# Side chains at the interface of a minibinder and a DUF5615 protein

The target is a bacterial DUF5615 domain-containing protein: MLSLYFDEDSMDQALIIALRARGVDVISAADAEMLGVSDLEQLDYAKSQKRVLFSFNRRDFYRLHGQYLAKGKSHQGIILAKQQRYSIGQQLRQVLEVLNSKSEATMINNIVFLS

The starting design is a 93-residue minibinder: SYMRELLVIASNLRNGANFQDDPEIKDSHRDQAKALLDRLAAAGMSEEEAKLGDQIMEALKDQDTPEGIEEIAKLKYKLAKVIREKVARLAAQ

Co-folded model of the target and the binder:
């Protein structure tokens, strides 16, 4: 099962607790002592930990993903979601669906949008 | 690997098309499409793929109308499909 890293702007404790209760390996920027670091540093940290990055900051991480594509730089995968569009239960189900259907290999250098 | 690279390109074209109308990522679509097309060219681009790539970059000049947005998405889906069909043929050899 994929492991997750939640970036600084996306540390929704209710969602993180729900994922952990389902056995998902989740760390946040706070857990990793990465508060105040750039989006680039967080993405590279997530890669160093073999974790897919989760974020509500779609604009900045989509842009960063495009920059990685252009430079031939690699990341461990990115999941993007809209903040407060769905209940925690709906977000939990959407995240779990990605984790159950995607492998580490299929997530590398890829991005998944939760709808 | 070559087939993995092609699948990454195709997956990212499709994902961009799925969210072509998202205002938060509007300003990033052109740069991402260019990056994907450059990678496809480096991996080896057919005449059909090159033609679709040119059409995508031209269509990206209009991200402001629903018709423009829809046209970009259709072209990205079409190119992603062409790439995935190429991968399937290579895998069958």
């Amino acid at each position: 099962m994929l492991s997750l890293y939640f970036d600084e702007d996306s540390m929704d404790q209710a969602l993180i607790i729900a994922l952990r209760a389902r056995g998902v390996d989740v760390i946040s920027a706070a857990d990793a002592e990465m508060l105040g670091v750039s989006d680039l540093e967080q993405l590279d940290y997530a890669k160093s930990q073999k974790r897919v990055l989760f974020s509500f900051n779609r604009r900045d991480f989509y842009r960063l993903h495009g920059q990685y594509l252009a430079k031939g730089k690699s990341h461990q995968g990115i999941i993007l979601a809209k903040q407060q569009r769905y209940s925690i239960g709906q977000q939990l189900r959407q995240v779990l669906e990605v984790l159950n259907s995607k492998s580490e290999a299929t997530m590398i250098n890829n991005i998944v949008f939760l709808s | 690997s070559y087939m993995r690279e092609l699948l990454v390109i195709a997956s990212n074209l499709r994902n961009g098309a799925n969210f072509q109308d998202d205002p938060e990522i509007k300003d990033s679509h052109r740069d991402q499409a260019k990056a994907l097309l450059d990678r496809l060219a480096a991996a080896g681009m057919s005449e059909e793929e090159a033609k679709l790539g040119d059409q995508i970059m031209e269509a990206l000049k209009d991200q402001d109308t629903p018709e423009g947005i829809e046209e970009i998405a259709k072209l990205k889906y079409k190119l992603a499909k062409v790439i995935r069909e190429k991968v399937a043929r290579l895998a069958a050899q």

The site has a helical part, running from the basic R58 and R59 past Y62 and H65 to L69 and A70, and a strand carrying N110, I111 and F113. Binder helix 1 meets the strand through S11, N12, N15 and F19. The loop that follows brings D22, E24 and I25 up to target R58, and binder helix 2 lies along target Y62, L69 and A70.

All structures and binding effects here are computed rather than measured. Each round modifies the parent, meaning the best design so far.

## Around target L69 and Y62

With L36H in place, the binder is predicted to fall far short of the starting design. Binder L36, on helix 2, rests against target L69, whereas histidine only grazes L69 and H65. Binder N12 also loses its hydrogen bonds to target H65 and N110, though it finds the I111 backbone. A polar ring is probably a poor replacement in this leucine-to-leucine contact.

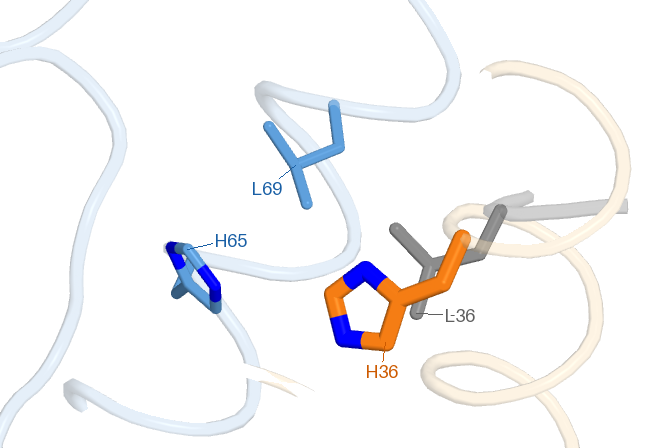
L36H beside target H65 and L69, with the old side chain gray, the new one orange and target residues blue. Dashes in these pictures mark polar contacts in a single prediction; some don't hold up in repeat predictions, and the text doesn't count them.

Relative to the parent, I25M is expected to bind about the same. Either side chain reaches from the binder loop to target R58, Y62 and F113, so this spot seems to accept more than one hydrophobic shape. The starting design remains the parent.

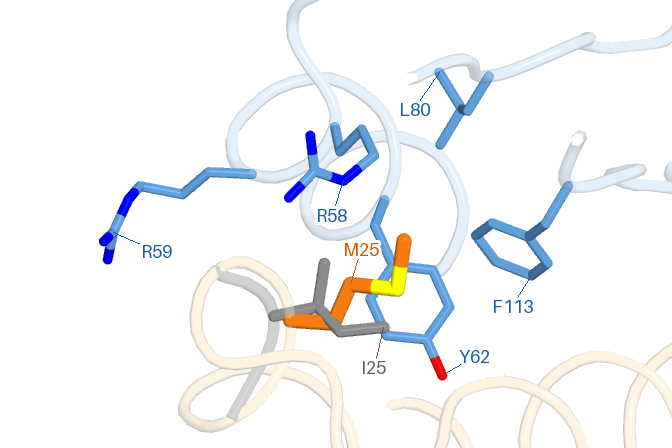
I25M among target R58, R59, Y62, L80 and F113.

In the V8M and H29Q variant, predicted recognition of the target improves. On helix 1, V8 hardly reaches target I108, N109 and N110, while the longer methionine settles against L69 and N109. On helix 2, Q29 keeps the histidine's hydrogen bond to target Y62 but gives up its packing. Methionine's reach is the more obvious explanation, although neither substitution is tested alone. Both carry forward.

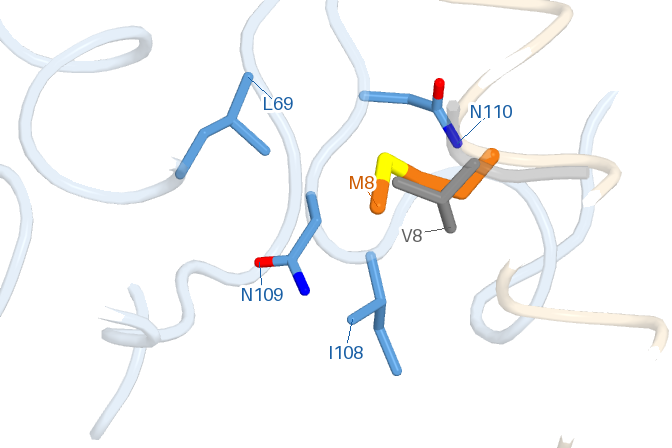
V8M near target L69, I108, N109 and N110.

With R4I and A35I in place, the modelled binder greatly underperforms the new parent. R4, on helix 1, only brushes target A105, and A35, on helix 2, sits against target L69 and A70. The variant has no reliable bound arrangement to inspect. Isoleucine may crowd a space suited to alanine, but the loss of arginine could also matter.

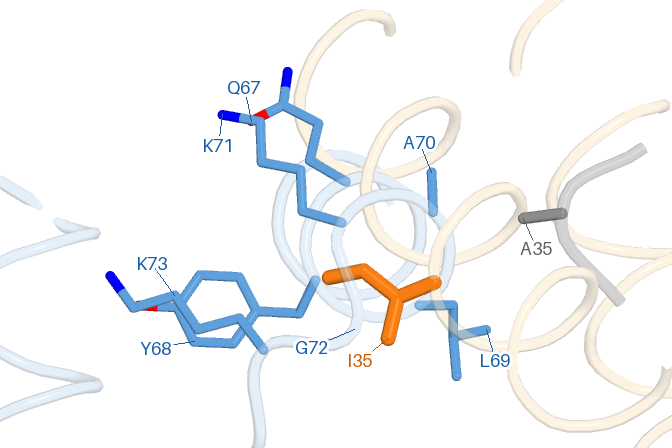
A35I, with the variant laid onto the parent's pose, near target Y68, L69, A70 and G72.

## The arginine pair and the strand

Relative to the parent, E24K is predicted to bind far worse. E24 in the binder loop forms a salt bridge with target R58. Lysine still lies against R58 and R59, but it removes that pairing and puts a positive charge close to R59. Repulsion is the likely cost.

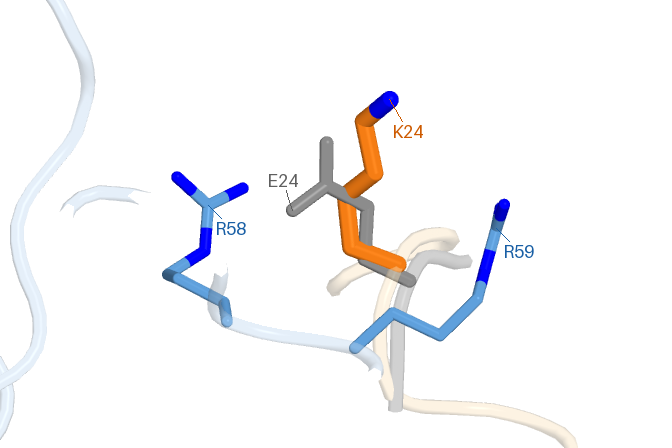
E24K beside target R58 and R59.

In the M8Q and F19D variant, computed recognition is much poorer than in the parent. Both substitutions make hydrophobic positions on helix 1 polar: M8 normally covers target L69 and N109, and F19 meets target F113. The variant cannot be placed with confidence, so lost nonpolar packing is an inference, and either position could be responsible.

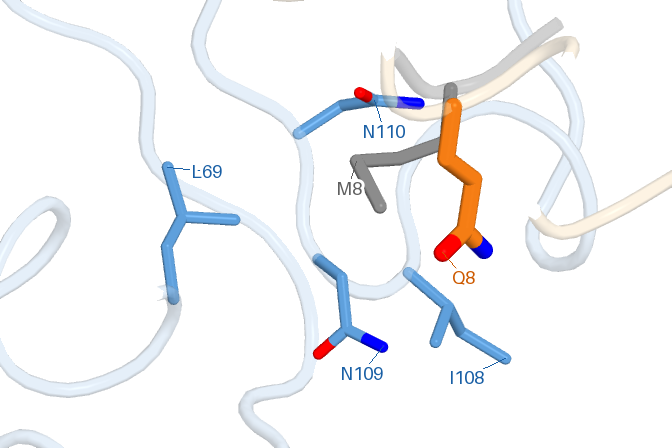
M8Q near target L69, I108, N109 and N110.

With R4Q and F19Q in place, predicted binding drops far below the parent's, again without a dependable pose. Binder R4 has only its glancing contact with target A105 to lose, whereas F19 has an aromatic partner in target F113. I suspect the missing ring, though this round cannot separate the two.

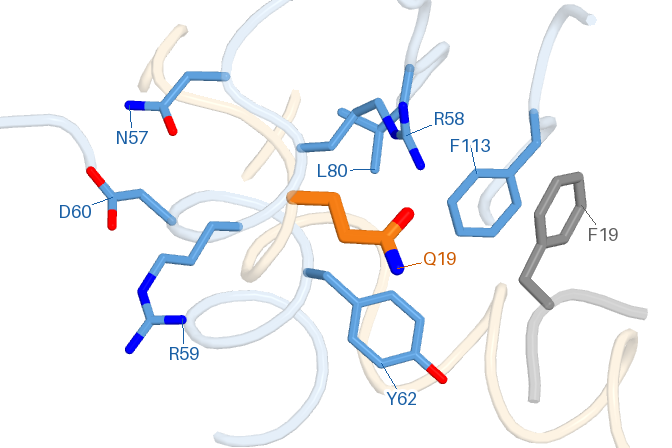
F19Q, with the variant superposed on the parent's pose, near target R58, Y62 and F113.

## From target L69 to the strand

Relative to the parent, A35I with R39E is expected to bind far worse. On helix 2, A35 touches target L69 and A70, while R39 lies along L69 and hydrogen-bonds to its backbone. Glutamate cannot donate such a bond, and isoleucine again adds bulk at position 35. Both are plausible costs, but the variant's geometry is too uncertain to check.

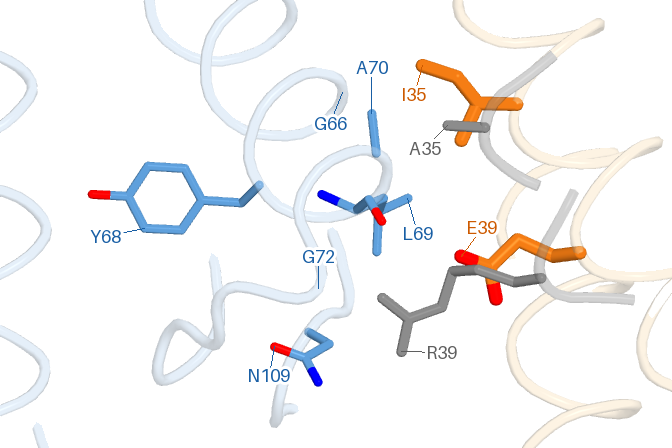
A35I and R39E near target G66, Y68, L69 and A70.

In the N12M and E24D variant, modelled recognition is much poorer than in the parent. N12, on helix 1, hydrogen-bonds to target H65, N110 and the N109 backbone. Methionine offers only packing against H65, N110 and I111, and binder S11 loses its bond to N110 as well. In the loop, D24 shifts the salt bridge from target R58 to R59. The dismantled polar network looks like the larger loss.

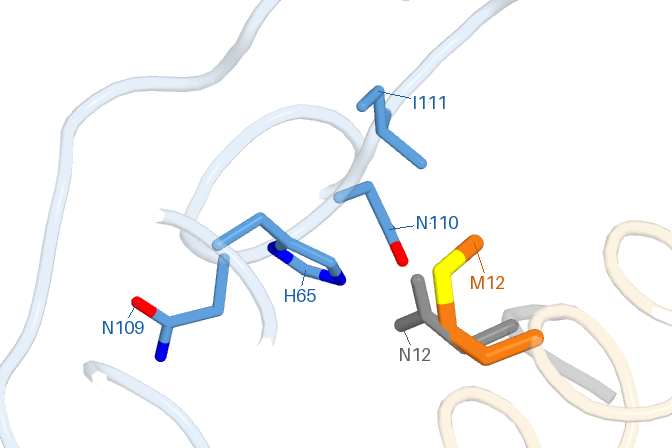
N12M among target H65, N109, N110 and I111.

With N15A and Q29H in place, the design is predicted to outbind the parent. Alanine on helix 1 gives up a hydrogen bond to the target I111 backbone but stays against F113, and binder N12 now bonds to that backbone. The restored H29 adds ring packing to its hydrogen bond with target Y62, while binder E24 switches from target R58 to R59. Either substitution could supply the gain, and both join M8 in the new parent.

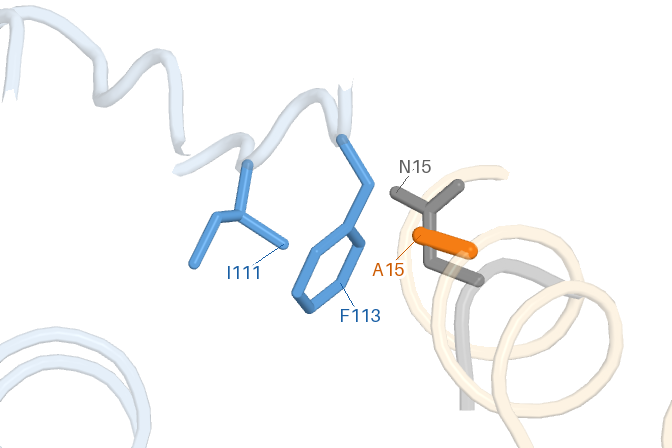
N15A beside target I111 and F113.

## Helix 2 and the target's aromatic residues

Relative to this parent, L36F is computed to bind far worse. Phenylalanine still contacts target L69, but hydrogen bonds disappear elsewhere, from binder S11 to target N110, N12 to the I111 backbone, and H29 to Y62. The larger ring may disturb how the binder seats. Together with L36H, this suggests that leucine's shape matters as well as its hydrophobicity.

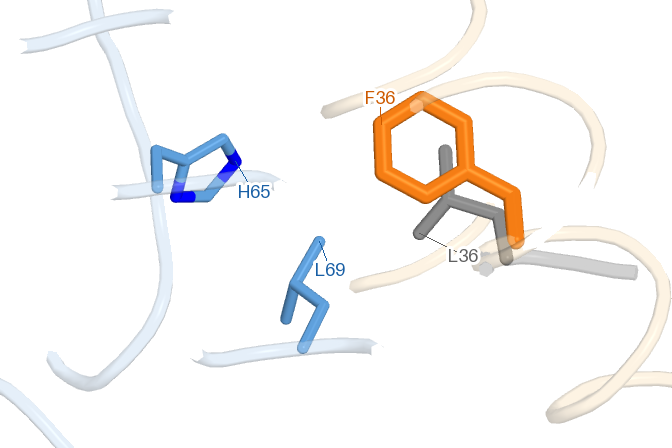
L36F beside target H65 and L69.

In the H29L variant, predicted recognition is far poorer than in the parent, and no trustworthy pose emerges. Binder H29 both leans on target Y62 and hydrogen-bonds to it. Leucine lacks the polar groups that histidine and glutamine offer, so the position may need polarity, though the contacts cannot establish why.

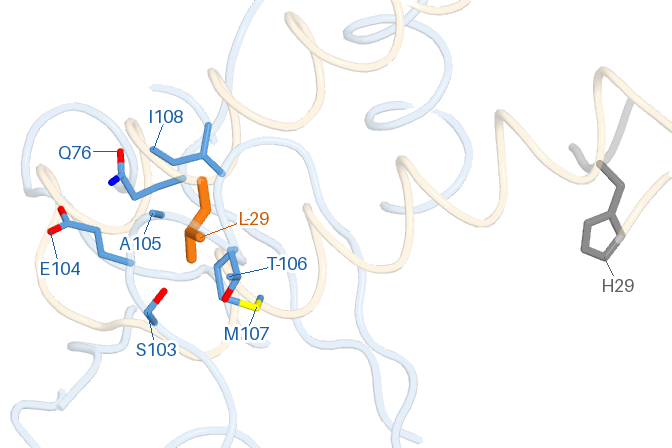
H29L, with the variant laid onto the parent's pose, shown with target Q76 and S103 through I108.

With F19Y and L36F in place, the binder is expected to trail the parent by a wide margin. Y19 keeps the contact with target F113 and adds a hydrogen bond to the L114 backbone, while F36 stays on target L69. As with L36F alone, binder N12 and H29 lose their bonds to target I111 and Y62. F36 could explain the whole result, leaving tyrosine's own effect unresolved.

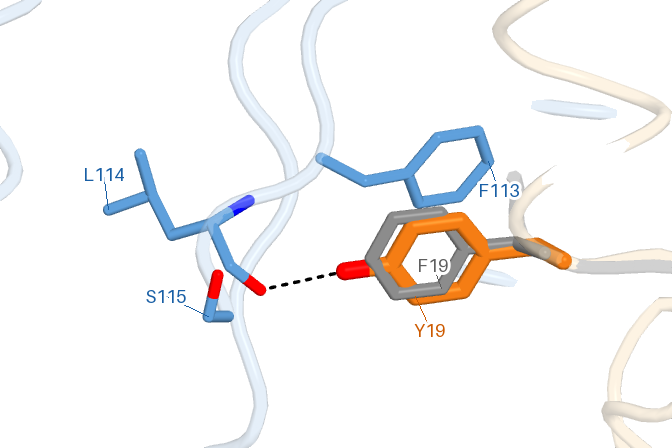
F19Y beside target F113, L114 and S115.

Relative to the parent, I25Q with L36Y is predicted to bind far worse. Glutamine puts an amide where binder I25 nestles among target R58, Y62 and F113, and tyrosine puts another ring where L36 meets target L69. The variant's placement is uncertain, but the result fits the other ring substitutions at position 36 and says little about Q25 alone.

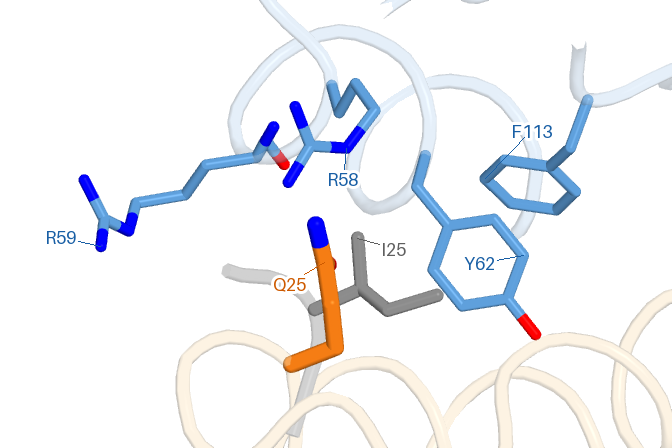
I25Q, with the variant superposed on the parent's pose, near target R58, R59, Y62 and F113.

In the Q32V variant, computed recognition is better than in the parent. Binder Q32, on helix 2, hydrogen-bonds to target Y62 in the starting design but only rests against it in this parent. Valine keeps that contact with a compact nonpolar side chain, perhaps avoiding the cost of an unpaired amide. Binder H29 loses its contacts with Y62, and N12 its bond to target I111, so the contacts alone do not explain the gain. V32 carries forward.

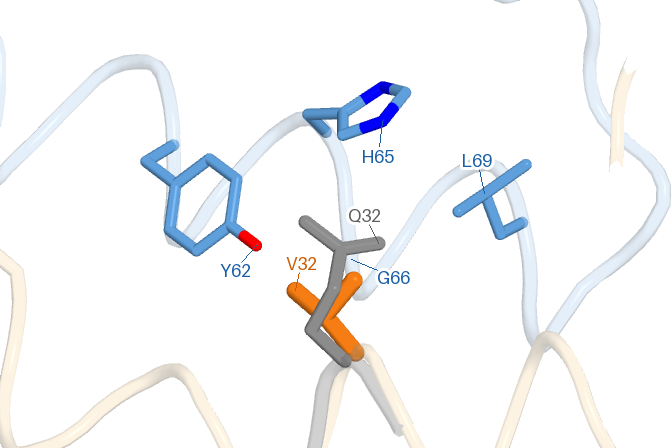
Q32V among target Y62, H65, G66 and L69.

## The polar network and the acidic loop

With N12L and R39Y in place, the modelled binder falls far behind the new parent. L12 fits against target H65, N110 and I111 without asparagine's hydrogen bonds, and binder S11 again lets go of N110. Y39 remains on target L69 but loses the backbone bond. The resemblance to the N12M round points to position 12, although neither round isolates it.

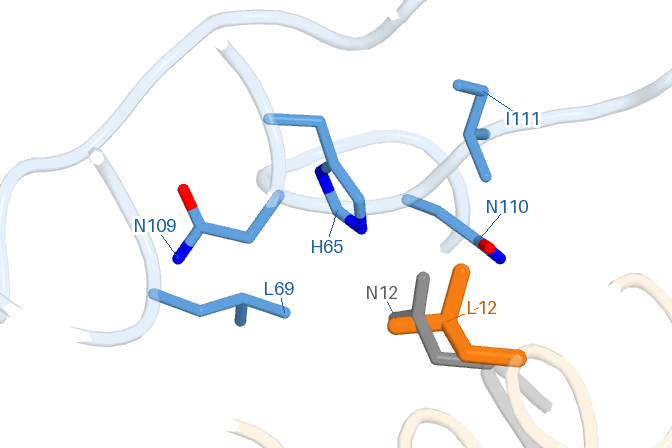
L12 of the N12L substitution among target H65, L69, N109, N110 and I111.

Relative to the parent, E24Q is expected to bind about equally well. Glutamine stays against target R58 and forfeits the salt bridge to R59. Set beside E24K, this suggests that avoiding a positive charge here matters more than keeping a negative one. The parent retains E24.

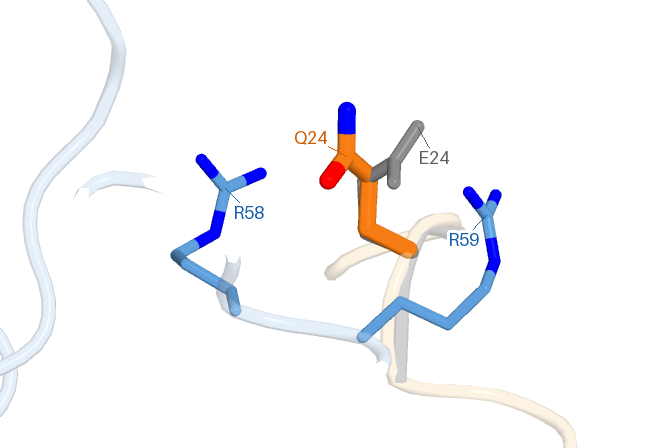
E24Q beside target R58 and R59.

In the D22A and E24D variant, predicted recognition roughly matches the parent's. Alanine drops the salt bridge from binder D22 to target R58 and scarcely reaches that residue. D24 now pairs with R58 and makes a backbone hydrogen bond to R59, while binder H29 regains its contacts with target Y62. These shifts may offset the loss, and neither substitution is kept.

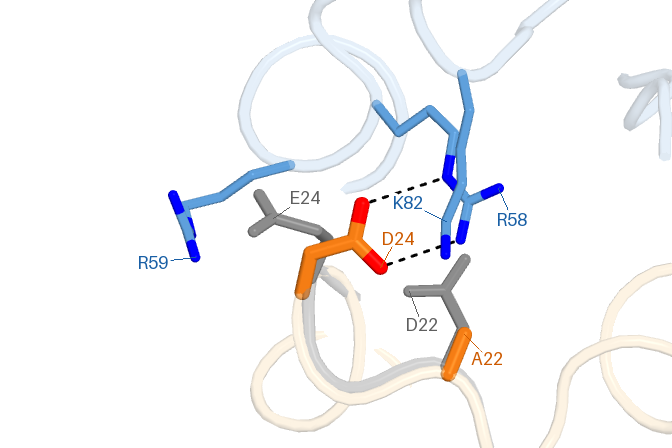
D22A and E24D near target R58, R59 and K82.

## What this target wants from a binder

The best design is the one from the Q32V round. It differs from the start by V8M, N15A and Q32V, with position 29 back at histidine. It is predicted to bind far better than the start, and its modelled interface is confident.

Its sequence is: SYMRELLMIASNLRAGANFQDDPEIKDSHRDVAKALLDRLAAAGMSEEEAKLGDQIMEALKDQDTPEGIEEIAKLKYKLAKVIREKVARLAAQ

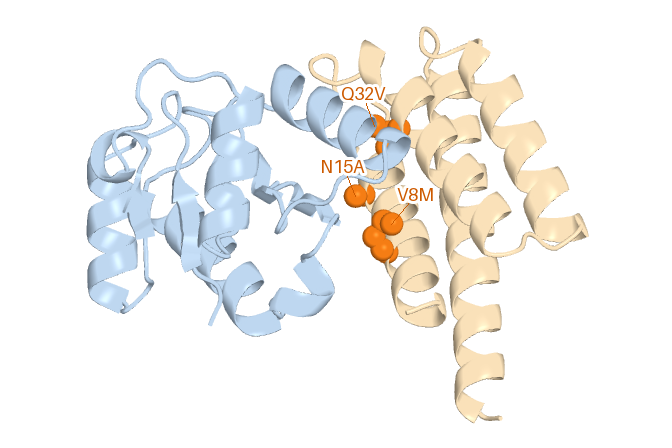
The whole final complex, with the target pale blue, the binder pale orange and side chains that differ from the start as orange spheres.

Along the target helix, the predictions favor closely fitted nonpolar side chains on the binder: valine at 32 against Y62, alanine at 35 and leucine at 36 against L69, and methionine at 8 spanning L69 and N109. Binder position 25 accepts isoleucine or methionine, and position 29 seems to prefer histidine or glutamine.

They also favor keeping binder F19 against target F113, with alanine sufficient at 15, binder S11 and N12 in the polar network around target N110, and binder R39 on the target L69 backbone. The evidence for these, and for positions 8 and 35, comes from contacts and paired substitutions, so it is less direct. The loop facing target R58 and R59 can apparently spare either acidic residue, though losing both is untested.

The clearest things to avoid, by these predictions, are a ring at binder position 36, lysine at 24 and leucine at 29. More tentatively, they disfavor hydrophobic replacements at 12, nonaromatic polar residues at 19 and extra bulk at 35.